# An antibody Fv against a PqqD family protein from Arenicella

The surface this antibody covers, on a PqqD family protein from Arenicella, is largely helical, with strands and loops alongside. It mixes small and branched hydrophobic side chains with polar and acidic ones.

Target sequence: MDTSKRYQQAPDCLLEDMDGDLLLYNPATATTLQLNGPSAIIWQLLNEQHSVAEIIAALQEAYPDQAAQIETDVLQAVSDFVAQSVIEVVPPEAVTSG

Starting Fv: VH: EVQLVESGGGLVKPGGSLKLSCTASGFTFSRHDMSWVRQTPEKRLEWVAFISSSGGSTYYPDTVKGRFTISRDNAENTLYLQMSSLKSEDTAIYYCARVILYDLDYWGLGTTLTVSS VL: DIQMTQSPSSLSASLGGRVTITCKASQDIGILLAWYQHKPGKGPRLLIHYARFPYPGIPSRFSGSGSGRDYSFSISNLEPEDVATYYCLQMGSFYSFGAGTKLELK

Folding the sequences together gives this model.
Amino acid sequence: MDTSKRYQQAPDCLLEDMDGDLLLYNPATATTLQLNGPSAIIWQLLNEQHSVAEIIAALQEAYPDQAAQIETDVLQAVSDFVAQSVIEVVPPEAVTSG
Amino acid sequence: EVQLVESGGGLVKPGGSLKLSCTASGFTFSRHDMSWVRQTPEKRLEWVAFISSSGGSTYYPDTVKGRFTISRDNAENTLYLQMSSLKSEDTAIYYCARVILYDLDYWGLGTTLTVSS
Amino acid sequence: DIQMTQSPSSLSASLGGRVTITCKASQDIGILLAWYQHKPGKGPRLLIHYARFPYPGIPSRFSGSGSGRDYSFSISNLEPEDVATYYCLQMGSFYSFGAGTKLELK
Repeated sequence: MDTSKRYQQAPDCLLEDMDGDLLLYNPATATTLQLNGPSAIIWQLLNEQHSVAEIIAALQEAYPDQAAQIETDVLQAVSDFVAQSVIEVVPPEAVTSG
Repeated sequence: EVQLVESGGGLVKPGGSLKLSCTASGFTFSRHDMSWVRQTPEKRLEWVAFISSSGGSTYYPDTVKGRFTISRDNAENTLYLQMSSLKSEDTAIYYCARVILYDLDYWGLGTTLTVSS
Repeated sequence: DIQMTQSPSSLSASLGGRVTITCKASQDIGILLAWYQHKPGKGPRLLIHYARFPYPGIPSRFSGSGSGRDYSFSISNLEPEDVATYYCLQMGSFYSFGAGTKLELK
């Protein structure tokens, strides 16, 4: 996976806390995913502001004891979210100055 | 360990100016966005400024925009808040805070600004 | 601008008890919500981030829940060191804090 990419949440997805379960609903595909805690954090951070690499590095700094697991978890979560159509890749901005 | 130490607070008359400093240690300062947050005498917390890790982007709420300027010196691991046109409602304890993604995860002990005639 | 409505403004509770504080956001912020503890003479301490996840080193008796616009924070097994003011913080559009909840012991 190219971790320099940025992703954004698919339009109108809803993340709801339902009695301790986090449920992600995509109205465009009528799908519901149950997310564990790490996946919900990762999904919320995939909002075009940060690349996958930036998210990994920041989470590793906040949770250094889980640094290797964090990289694995983020890469797996991004792959799963793409497969479930709940995130989309953000194209890099074209360089227009010369 | 992460440490943030604010300084430069004091007593200032309305309309005056003051510059606050925050020295950082225990982390790579230049890799982190930074923020200033203040606590009013009524015990409310109010965000007052944000600066990107490079210093290239700065943001302010309308209450201080045009009067406060956040800046940083990454070579000296120091964050600044230049305040001008001070009002009595700017009286507060001012904290610098480290940003990780969106979290304000570590804060200093604060420095007190009193604006009084 | 996102407004946070925090309640109650103050609480009085017994040692070993449980308290619950709520925050409501004026618009949907997902789980971009944090809870802080603040004691005089110290900087605020991050307890819970992303609505429900303890920051590293935070005791399990602090908990949070919620998403969208409605959030709760609880302290179980209250200890004397929990006397403080507690704030929610939205992180969805820069920052705005709830008005705070002052916790005192009976």

All structures and binding outcomes here come from prediction, and none is measured. Numbering runs sequentially along each chain. Antibody residues carry VH or VL, and unprefixed residues belong to the target. Each variant is made from, and compared with, the best design so far, called the parent.

## VH D33→E

True or false: VH D33→E is predicted to outperform the parent. False, the two roughly tie.

This CDR-H1 aspartate has no lasting contact with the target. Glutamate keeps the charge and reaches one carbon farther, but only grazes H50, apparently too lightly to matter. The parent stays.

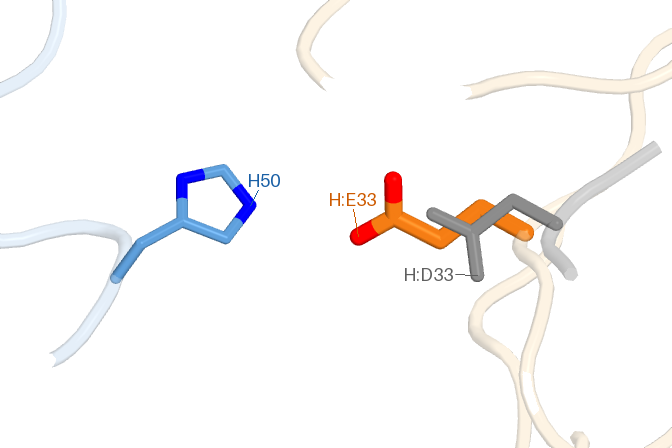
VH D33→E beside target H50, with the old side chain gray, the new one orange and the target blue. Only one of the repeated predictions is pictured each time, with dashes for its possible hydrogen bonds; the description keeps to bonds found in a majority of the models.

## VH L101→Y

Is predicted binding enhanced by VH L101→Y? No, it is greatly diminished.

The CDR-H3 leucine nestles among L45, H50 and A58. With tyrosine, the complex cannot be placed reliably, so its new contacts are unknown. A longer, rigid ring with a polar tip may not fit the space. Leucine stays.

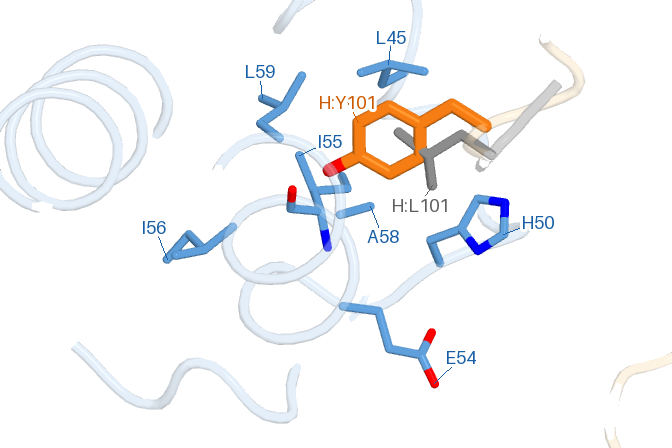
VH L101→Y laid onto the parent's pose, with target residues including L45, H50 and A58.

## VL I31→V

Is VL I31→V expected to be beneficial, detrimental or neutral? Strongly detrimental.

In CDR-L1, isoleucine rests against L15, A40 and Q44, and its backbone hydrogen-bonds to Q44. The valine variant yields no dependable binding geometry. Valine has the same backbone and just one carbon fewer, which suggests that filling this space precisely matters. The replacement is dropped.

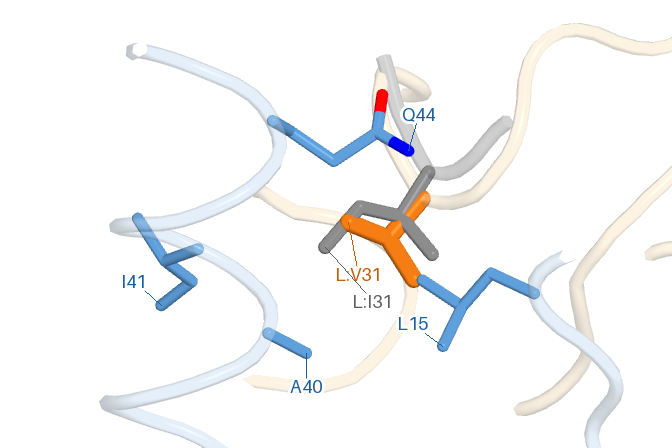
VL I31→V with target L15, A40, I41 and Q44.

## VH I100→L

What is the predicted outcome of VH I100→L? An improvement.

Isoleucine at this CDR-H3 position lies against A58 and E61, whereas leucine meets A58 and A62. The two are the same size, but leucine branches farther from the backbone, which may let it settle more snugly over the alanines of the helix. This variant becomes the parent.

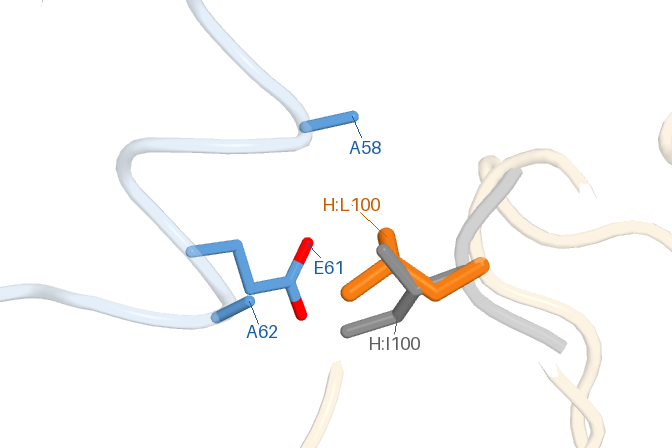
VH I100→L with target A58, E61 and A62.

## VL L32→S

True or false: VL L32→S beats the parent in modelled binding. False, they come out about level.

The CDR-L1 leucine leans on Q44, and serine hydrogen-bonds to it instead. Elsewhere, VL Y50 gains contact with Q44 and VL Y55 with A62. Glutamine offers both a carbon stem and a polar amide, so the gains may simply offset the loss. The parent keeps leucine.

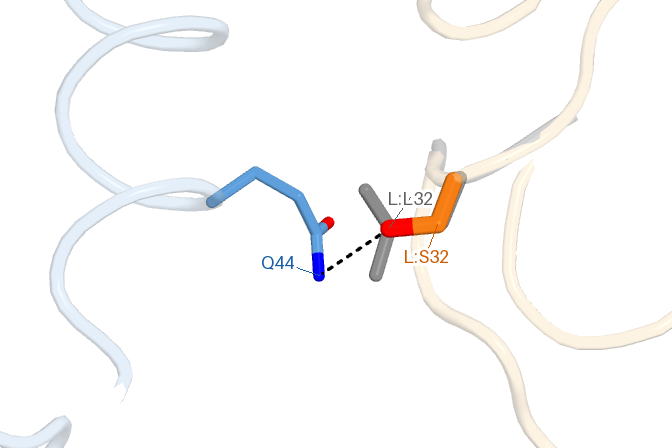
VL L32→S beside target Q44.

## VH H32→Y

Does VH H32→Y enhance computed binding? No, it diminishes it.

This CDR-H1 histidine hydrogen-bonds to E61. Tyrosine does so too and also presses against that glutamate, while VL I31 picks up I41. These contacts do not explain the decline, a reminder that added contact need not help. Histidine stays.

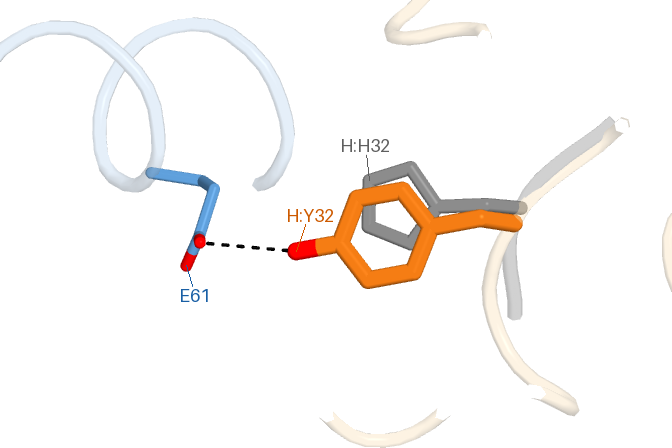
VH H32→Y beside target E61.

## VL R52→P

Which word fits VL R52→P: beneficial, detrimental or neutral? Detrimental, by a wide predicted margin.

The CDR-L2 arginine forms a salt bridge with D17, hydrogen-bonds to the backbone of G20, and lies along G20 and L22. Proline holds no stable contact with the target, and its ring may also distort the loop. It is not carried forward.

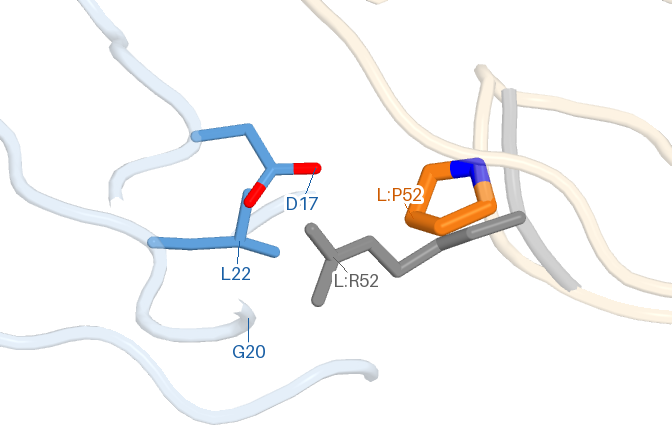
VL R52→P with target D17, G20 and L22.

## VL R52→S

What does VL R52→S do to predicted binding? It reduces it.

Serine gives up arginine's hold on D17, G20 and L22. It can form hydrogen bonds, but is probably too short to reach this patch. New contacts of VH L101 with L59, VL I31 with I41 and VL F53 with P38 evidently fail to compensate. The parent is unchanged.

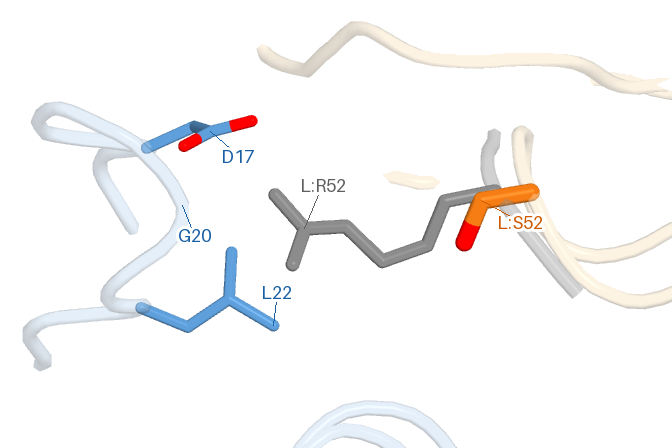
VL R52→S with target D17, G20 and L22.

## VL R52→W

True or false: VL R52→W is expected to outperform the parent. True, it comes out ahead.

Tryptophan spreads over D17, G20 and L22. Arginine's salt bridge and hydrogen bond disappear, as does the bond from VL S67 to the backbone of D17. Taken with proline and serine, this suggests that covering the patch with a large side chain matters more than pairing its charge. The new parent carries VL W52 alongside VH L100.

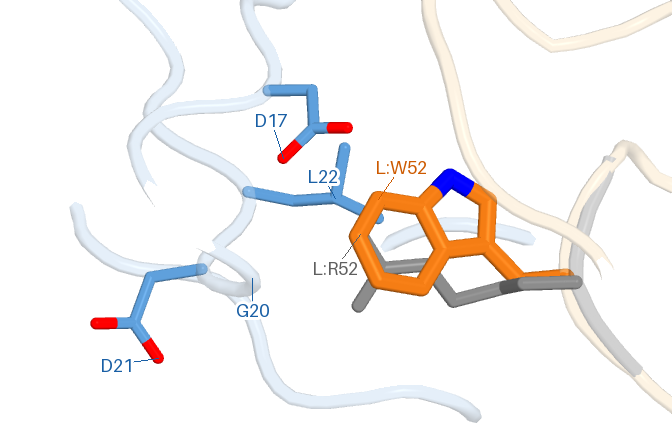
VL R52→W with target D17, G20, D21 and L22.

## VH L101→Y alongside VH L100 and VL W52

Is modelled binding enhanced by VH L101→Y in this parent? No, it falls steeply again.

Leucine still sits among L45, H50 and A58, and tyrosine again leaves the complex without a trustworthy arrangement. The same result in both backgrounds points to a local problem of fit. Leucine remains.

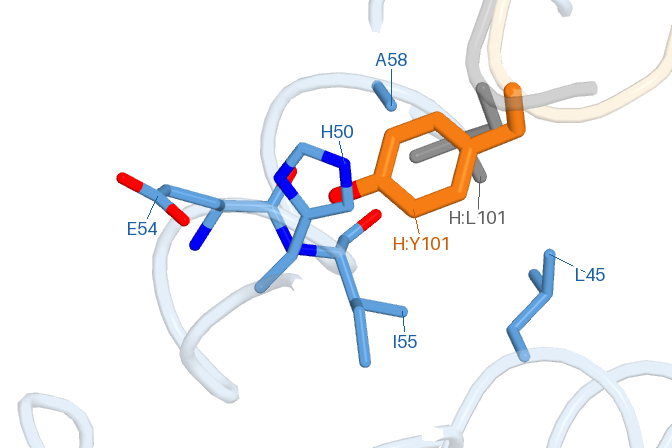
VH L101→Y with target L45, H50, E54, I55 and A58.

## VH Y102→I

Would you call VH Y102→I beneficial, detrimental or neutral? The prediction is detrimental.

This CDR-H3 tyrosine touches L45 and hydrogen-bonds to N47. Isoleucine engages neither, presumably because it lacks both the reach and the hydroxyl. VL I31 gains contact with L22 and VL S67 with D17, but that seems insufficient. Tyrosine is kept.

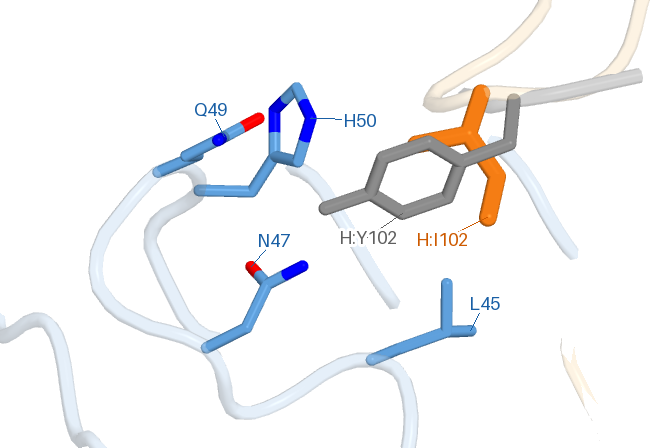
VH Y102→I with target L45, N47, Q49 and H50.

## VH R98→L

What is the computed outcome of VH R98→L? A large reduction in binding.

At the base of CDR-H3, arginine makes a salt bridge with E61. Leucine, shorter and uncharged, finds no lasting partner on the target. Unlike tryptophan at VL 52, it offers nothing in exchange for the lost charge pair, which likely explains the cost. Arginine stays.

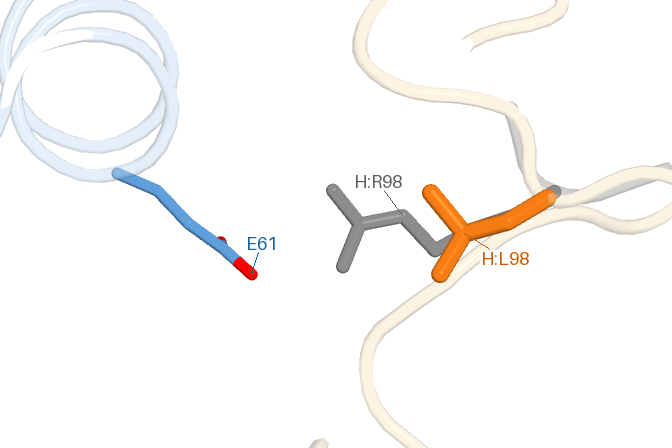
VH R98→L beside target E61.

## VL F53→A

True or false: VL F53→A is predicted to bind better than the parent. False, it underperforms.

The CDR-L2 phenylalanine covers G37 and I41, while alanine merely brushes I41 and Y63. Neighbouring VL W52 leaves D17, G20 and L22 for G37 and P38, and VL I31 gains I41. The phenyl ring may therefore both cover the helix surface exposed at glycine and keep the tryptophan on its own patch. The parent stands.

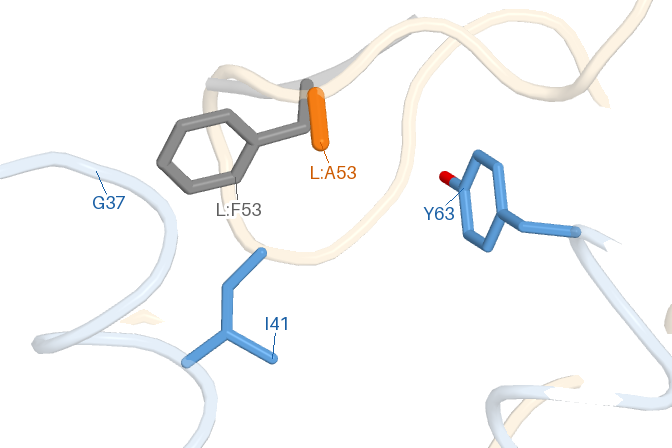
VL F53→A with target G37, I41 and Y63.

## VL Y50→P

Does VL Y50→P enhance expected binding? No, it sharply diminishes it.

This CDR-L2 tyrosine lies across the hydrophobic I41 and L45. The proline variant cannot be positioned with any certainty. Losing the ring and constraining the backbone could each contribute, and this variant cannot separate them. Tyrosine remains.

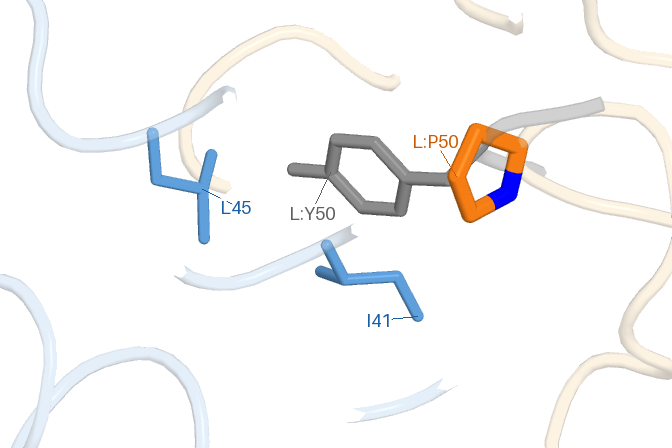
VL Y50→P with target I41 and L45.

## VL F53→I

Beneficial, detrimental or neutral: where does VL F53→I fall? It is predicted to be severely detrimental.

Phenylalanine lies over G37 and I41, but isoleucine gives no reliable complex to inspect. Hydrophobicity alone appears insufficient. Where alanine leaves a gap, a side chain branching next to the backbone may obstruct the close approach that a flat ring allows. Phenylalanine is kept.

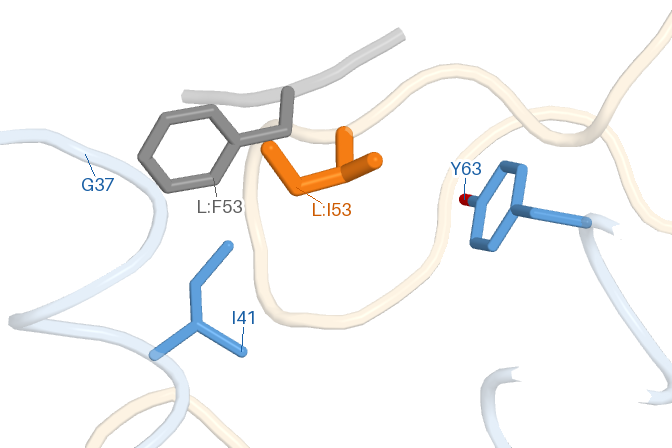
VL F53→I with target G37, I41 and Y63.

## VL W52→G

What happens to modelled binding with VL W52→G? It drops a long way.

Glycine has no side chain to put over D17, G20 and L22, and the position loses touch with the target, although VL I31 gains I41. This fits the apparent need for coverage here, and a more flexible loop may add to the cost. Tryptophan stays.

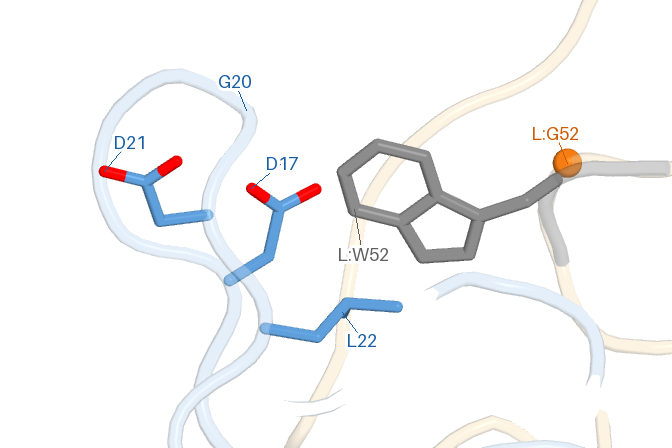
VL W52→G with target D17, G20, D21 and L22.

## What the target wants from a binder

The best design carries VH I100→L and VL R52→W. Its interface is modelled with confidence, and its predicted binding is far better than that of the starting Fv.

Final Fv: VH: EVQLVESGGGLVKPGGSLKLSCTASGFTFSRHDMSWVRQTPEKRLEWVAFISSSGGSTYYPDTVKGRFTISRDNAENTLYLQMSSLKSEDTAIYYCARVLLYDLDYWGLGTTLTVSS VL: DIQMTQSPSSLSASLGGRVTITCKASQDIGILLAWYQHKPGKGPRLLIHYAWFPYPGIPSRFSGSGSGRDYSFSISNLEPEDVATYYCLQMGSFYSFGAGTKLELK

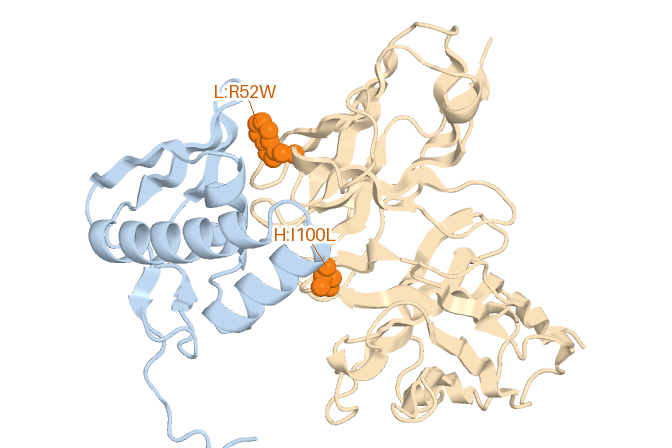
The final complex, with the target pale blue, the antibody pale orange, and the VH L100 and VL W52 side chains as orange spheres.

The predictions favor closely fitted aliphatic side chains over the helical surface: leucine at VH 100 against A58, E61 and A62 in the final model, leucine at VH 101 among L45, H50 and A58, and isoleucine at VL 31 between L15, A40 and Q44. In CDR-L2 they favor aromatic rings, with VL Y50 on I41 and L45, VL F53 on G37 and I41, and VL W52 over D17, G20 and L22, where arginine is the next best tried.

Among polar contacts, they favor VH R98 and VH H32 facing E61, and VH Y102 reaching N47. There is some latitude at VH 33, which accepts glutamate, and VL 32, which accepts serine.

The predictions argue against tyrosine at VH 32 or VH 101, a shorter side chain at VL 31 or VL 52, proline at VL 50 or VL 52, and giving up the ring at VL 53 or VH 102 or the charge at VH 98.